# Fitting a nanobody to YebF

How can a binder grip a surface where hydrophobic side chains lie among acids, bases and exposed backbone? That is the problem at this site on the YebF/Cmi domain of Yersinia pestis YebF.

Target sequence: KVPACIGLNQSQVATQVKRDFLQNRIPRWEADKKQLGTDKPVVWINVVDIIGKDDIWQVPLIARGNKGDKTYQVVLDCKSGTMTYTGL

Starting nanobody: QVQLVESGGGLVQPGGSLRLSCAASGFTISNKVMTWVRQAPGKGPEWIAVIVRGFPFNRTDSTKGRFTISRDNAKNTLYLQMTSLKPEDTALYYCAKVPADGDPGDLEYRGPGTQVTVSS

Folding the sequences together gives this model.
Amino acid sequence: KVPACIGLNQSQVATQVKRDFLQNRIPRWEADKKQLGTDKPVVWINVVDIIGKDDIWQVPLIARGNKGDKTYQVVLDCKSGTMTYTGL
Amino acid sequence: QVQLVESGGGLVQPGGSLRLSCAASGFTISNKVMTWVRQAPGKGPEWIAVIVRGFPFNRTDSTKGRFTISRDNAKNTLYLQMTSLKPEDTALYYCAKVPADGDPGDLEYRGPGTQVTVSS
């Protein structure tokens, strides 16, 4: 369940997605940690790449680790209160 | 019982068009993140697009502008409109629900798929 996000701007959305990724997702994703070579990757979100419409946000997130990078496509639906990591 | 069933595939010549359908039963698709994925022999799965409520988001650059995901909530059916088909679009196409709490790439309720073959 995500924090309330109706009315946020792109920078605030990026902050919420980054926090969710680092606190709630990557710690439990053993395969991704092995692929990245770390449990604390550096996270890059370029706010100009964020697409928002009708309280739905698509947020490209790059995780950079010791063994390489991985891109995640994150969808935050502020009306349903869900954050979904869609595949690549 | 939850089920997704794809239809509308077939043999088509390059440049042709097809519309794939994905009929859902046992759950309502309107408030779910739904996707079309294709699988060619010997290749990994390729996410084509996702739809969140009424808003599509492309996932594969090579199909952007040619393939359009949509849904009809009254019929509980997901669609993929394909145009300007190319031989490299040949694959098994299936629909699925994207779980909110799954691992990256997880899919739920995916159907058996419908084959699309693009050949002269």

Every structure here is predicted, and every effect comes from a computed assessment of the interface, not a measurement. Numbering is sequential along each chain, without an antibody scheme. Residues belong to the nanobody unless marked as the target's.

## P104S

Q: What happens when CDR3's P104 becomes serine?

A: The modelled interface deteriorates, so the starting sequence remains the working design. Both residues lie against target W29 and Y72, but proline's rigid, nonpolar ring may suit these aromatics better.

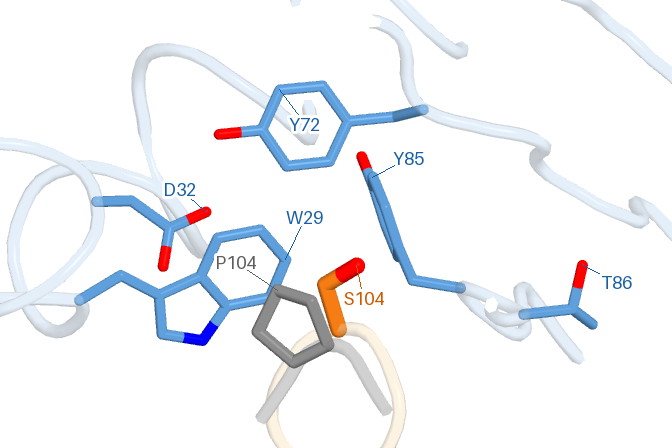
P104S near target W29 and Y72, with the old side chain gray, the new one orange and target residues blue. Dashes in these pictures mark polar contacts in a single prediction; some don't hold up in repeat predictions, and the text doesn't count them.

## G105Y

Q: How does tyrosine fare in place of neighboring G105?

A: It is probably a predicted loss, and glycine stays. Glycine only grazes target G87, while tyrosine rests against target K70, Y72 and G87 and hydrogen-bonds to target T71's backbone. Glycine's conformational freedom may outweigh the added contact.

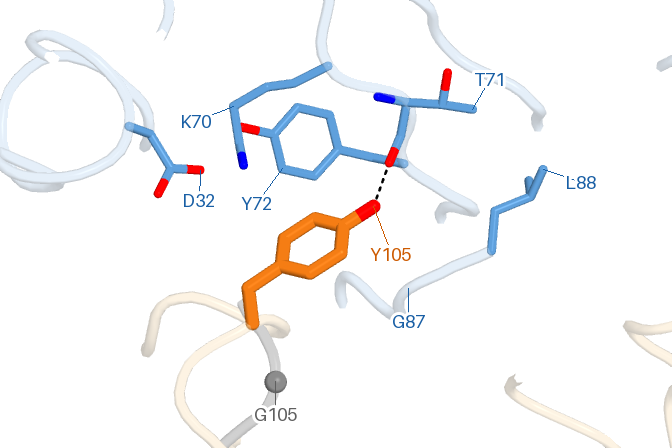
G105Y beside target K70, T71, Y72 and G87.

## D103E

Q: What does lengthening the acid at CDR3 position 103 do?

A: It gives a predicted gain, and E103 joins the working design. Aspartate merely brushes target W29, whereas glutamate settles against it. That packing plausibly compensates for approaching another negative charge, target D32.

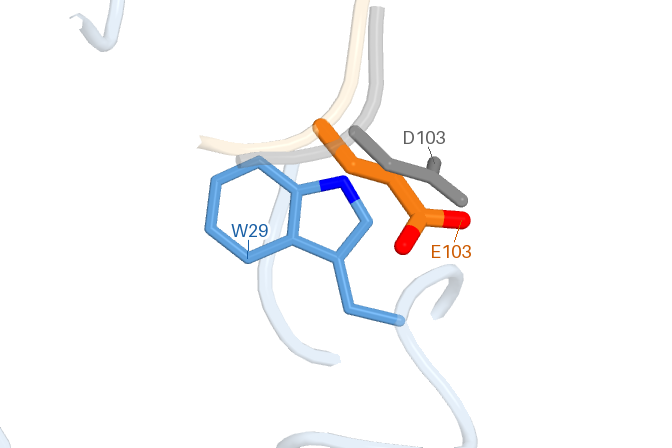
D103E beside target W29.

## P99S

Q: And if serine replaces CDR3's P99?

A: The modelled interface improves, and S99 is kept. Either residue scarcely reaches target T84, but G105 gains a backbone-to-backbone hydrogen bond with target Y85. Removing proline may let the loop settle against that strand.

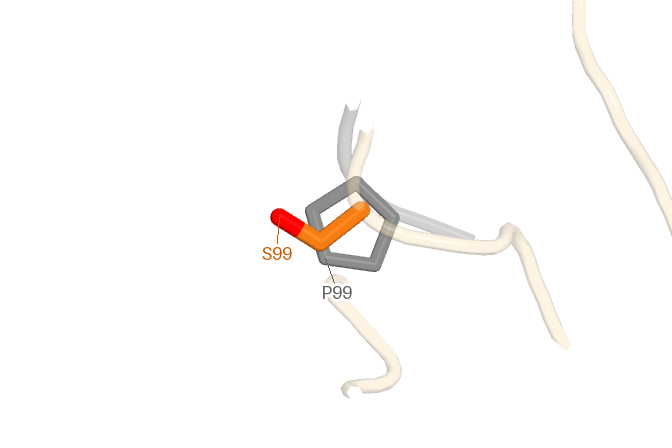
P99S, with no target residue near enough to draw.

## G54N/F55L/P56S/N58D

Q: What comes of making these CDR2 substitutions together?

A: A predicted loss, so none is kept. Leucine retains phenylalanine's contacts with target K53 and I56 but not target D54, which also loses its salt bridge to R53. The other substituted positions make no steady contact before or after, and no single culprit can be identified.

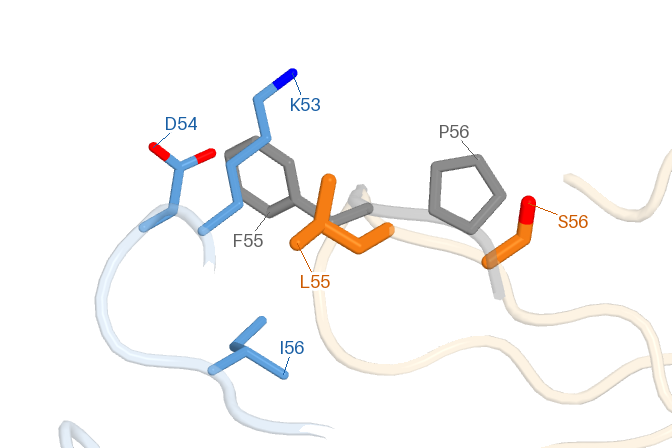
F55L and P56S near target K53, D54 and I56.

## F57N

Q: How does a small amide compare with CDR2's aromatic F57?

A: The modelled interface is essentially unchanged in quality, and F57 stays. Asparagine gives up packing against target I51 and I56 but adds a hydrogen bond to target Q58, perhaps an even trade.

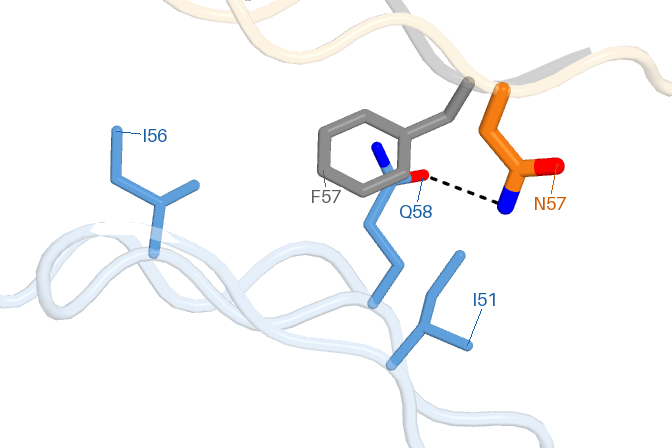
F57N near target I51, I56 and Q58.

## G54N/F55L/P56S/D106A

Q: What if G54N/F55L/P56S comes with CDR3's D106A?

A: This variant brings a slight predicted gain and becomes the working design. N54 now skims target D54 and I56, L55 again lies against target K53 and I56, and positions 56 and 106 remain without steady contact. The difference from the earlier combination could reflect keeping N58, removing D106's charge, or both.

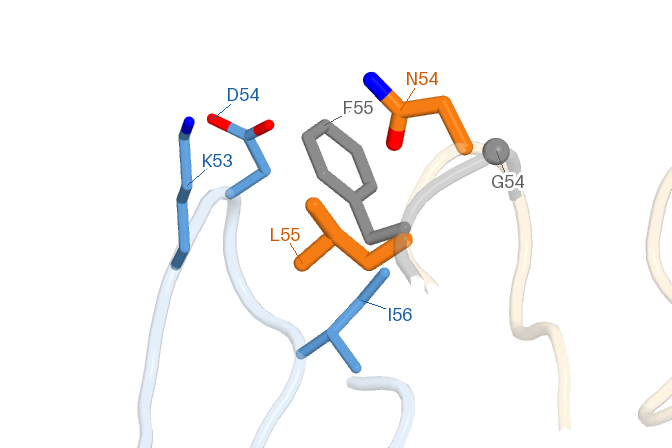
F55L and G54N near target K53, D54 and I56.

## P104A

Q: What is the effect of alanine at position 104?

A: The modelled interface deteriorates sharply, and proline stays. Alanine still meets target W29 and Y72 and adds target Y85, but V33, W47 and V50 lose contacts with target T84, G87 and T86, respectively. With serine also unfavorable, proline's backbone constraint seems important.

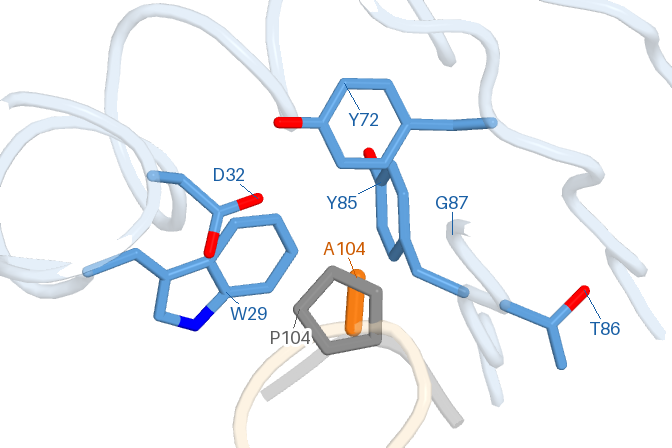
P104A among target W29, Y72 and Y85.

## V98Y

Q: What follows when CDR3's V98 grows into tyrosine?

A: A large predicted loss leaves valine in place. Valine rests on target T84, while tyrosine spreads across target Q73 to V75 and T84 to T86. The nanobody shifts and V33, W47 and V50 lose their usual contacts there, suggesting that the ring needs too much room.

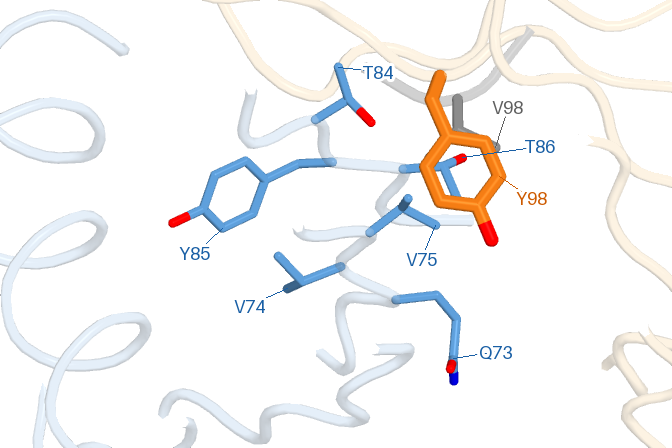
V98Y near target Q73, V75 and T84, with the old binder laid onto the new pose.

## S99N

Q: How does asparagine do at position 99?

A: The modelled interface deteriorates, so serine is retained. Both hardly touch target T84, leaving no local explanation. Farther away, V52 loses contact with target V75 and D77.

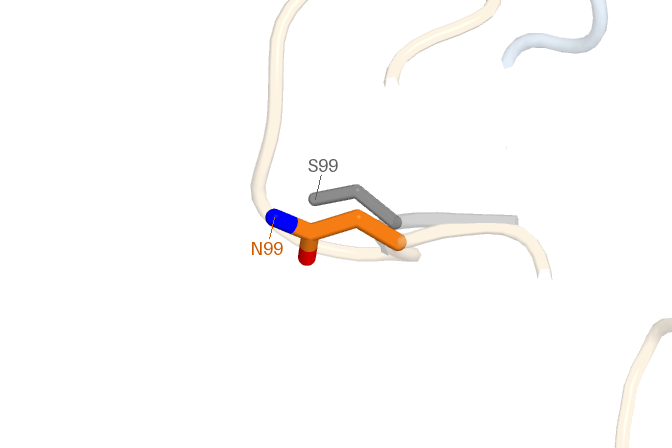
S99N, with no target residue within drawing range.

## E103Y

Q: What if an aromatic ring replaces E103's acid?

A: The predicted loss is large, and glutamate stays. Tyrosine still lies against target W29 and removes the like-charge pairing with target D32, so local contacts do not explain the result. Elsewhere, R53 and R59 lose packing against target D77 and L88, respectively.

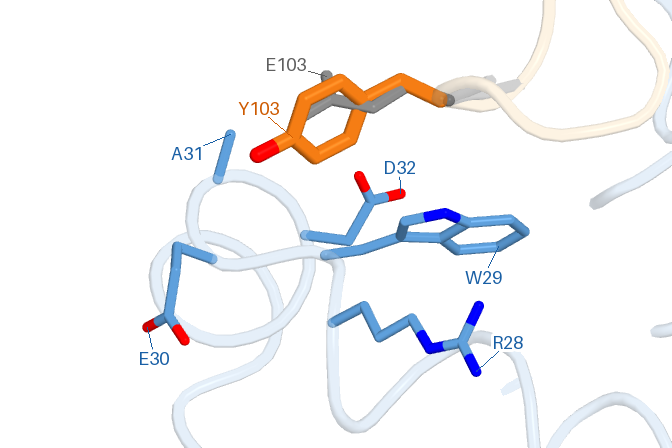
E103Y near target W29 and D32.

## V52L

Q: What does exchanging CDR2's V52 for leucine bring?

A: It brings a predicted loss and is set aside. Valine nestles among target I56, V75 and D77, while leucine misses target V75. R53 and R59 also lose hydrogen bonds, so the longer side chain may displace its neighbors.

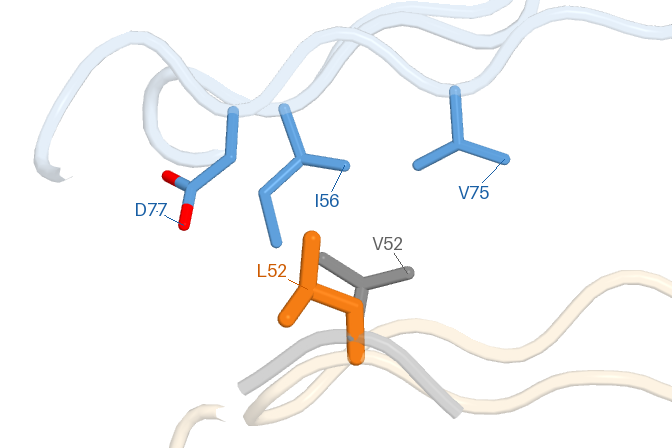
V52L beside target I56, V75 and D77.

## N54K/R59T/A100H/G105Y

Q: How does this combination across CDR2 and CDR3 fare?

A: The modelled interface deteriorates greatly, and the working design stands. T59 lacks arginine's hydrogen bonds to target Q58, T86 and G87, and K54 loses asparagine's faint contacts. H100 and Y105 preserve their backbone hydrogen bonds and add packing. Losing R59 is a plausible cause, though this variant does not isolate it.

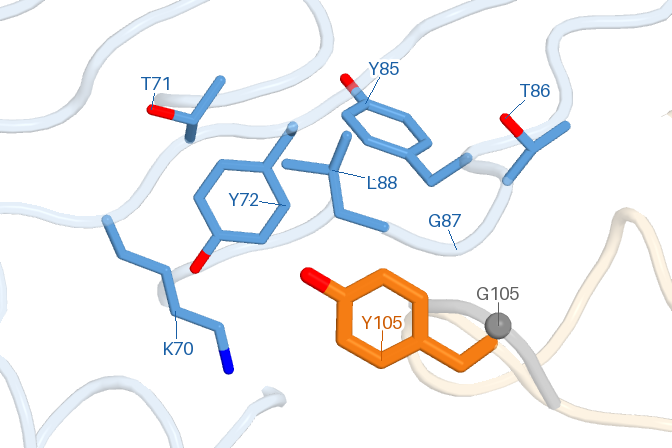
G105Y near target K70, Y85, T86 and G87.

## P104Y

Q: What about tyrosine at position 104?

A: The result is a predicted loss, so proline remains. Tyrosine keeps contact with target W29 and Y72, reaches target K70 and Y85, and hydrogen-bonds to the target backbone at T86 and G87. These additions apparently cannot replace proline's shape.

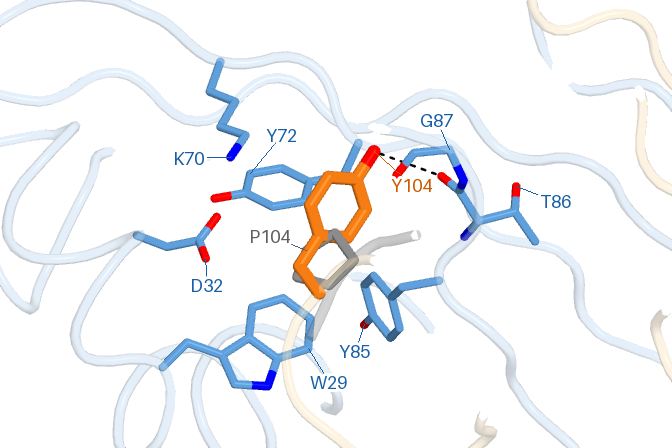
P104Y among target W29, Y72, T86 and G87.

## S56P

Q: What happens when CDR2 position 56 returns to proline?

A: There is no appreciable predicted change, and serine stays. Neither residue touches the target steadily. The reversal suggests that P56S contributes little to the slight gain of its group.

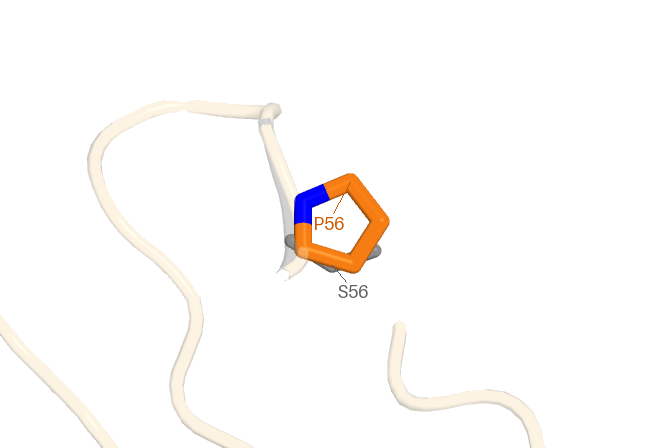
S56P, with no target residue close enough to show.

## The resulting design

The best design carries G54N/F55L/P56S/P99S/D103E/D106A. It shows a large predicted gain over the start, and its interface is modelled with confidence.

Final sequence: QVQLVESGGGLVQPGGSLRLSCAASGFTISNKVMTWVRQAPGKGPEWIAVIVRNLSFNRTDSTKGRFTISRDNAKNTLYLQMTSLKPEDTALYYCAKVSADGEPGALEYRGPGTQVTVSS

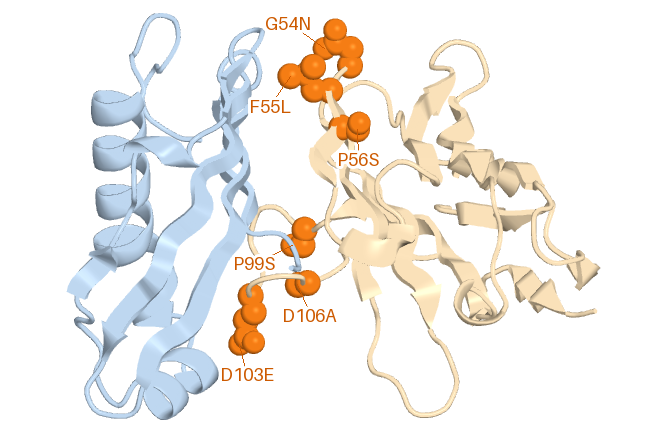
The final complex, with the target pale blue, the binder pale orange and side chains that differ from the start as orange spheres.

## What does this target want from a binder?

In CDR2, the predictions favor compact V52 against target I56, V75 and D77. Nearby, R53 forms a salt bridge with target D77, and R59 hydrogen-bonds to target Q58, T86 and G87. L55 and F57 cover target I56, although position 57 also tolerates asparagine. V33, W47 and V50 pack along the target stretch from T84 to G87.

In CDR3, they favor valine at 98, serine at 99, glutamate at 103 against target W29, and proline at 104 against target W29 and Y72. The backbones of A100 and G105 hydrogen-bond to target R25 and Y85, respectively.

They disfavor enlarging V52 or V98, replacing P104, and placing tyrosine at 103 or probably 105. In these models, loop shape and snug fit appear to matter more than extra contact.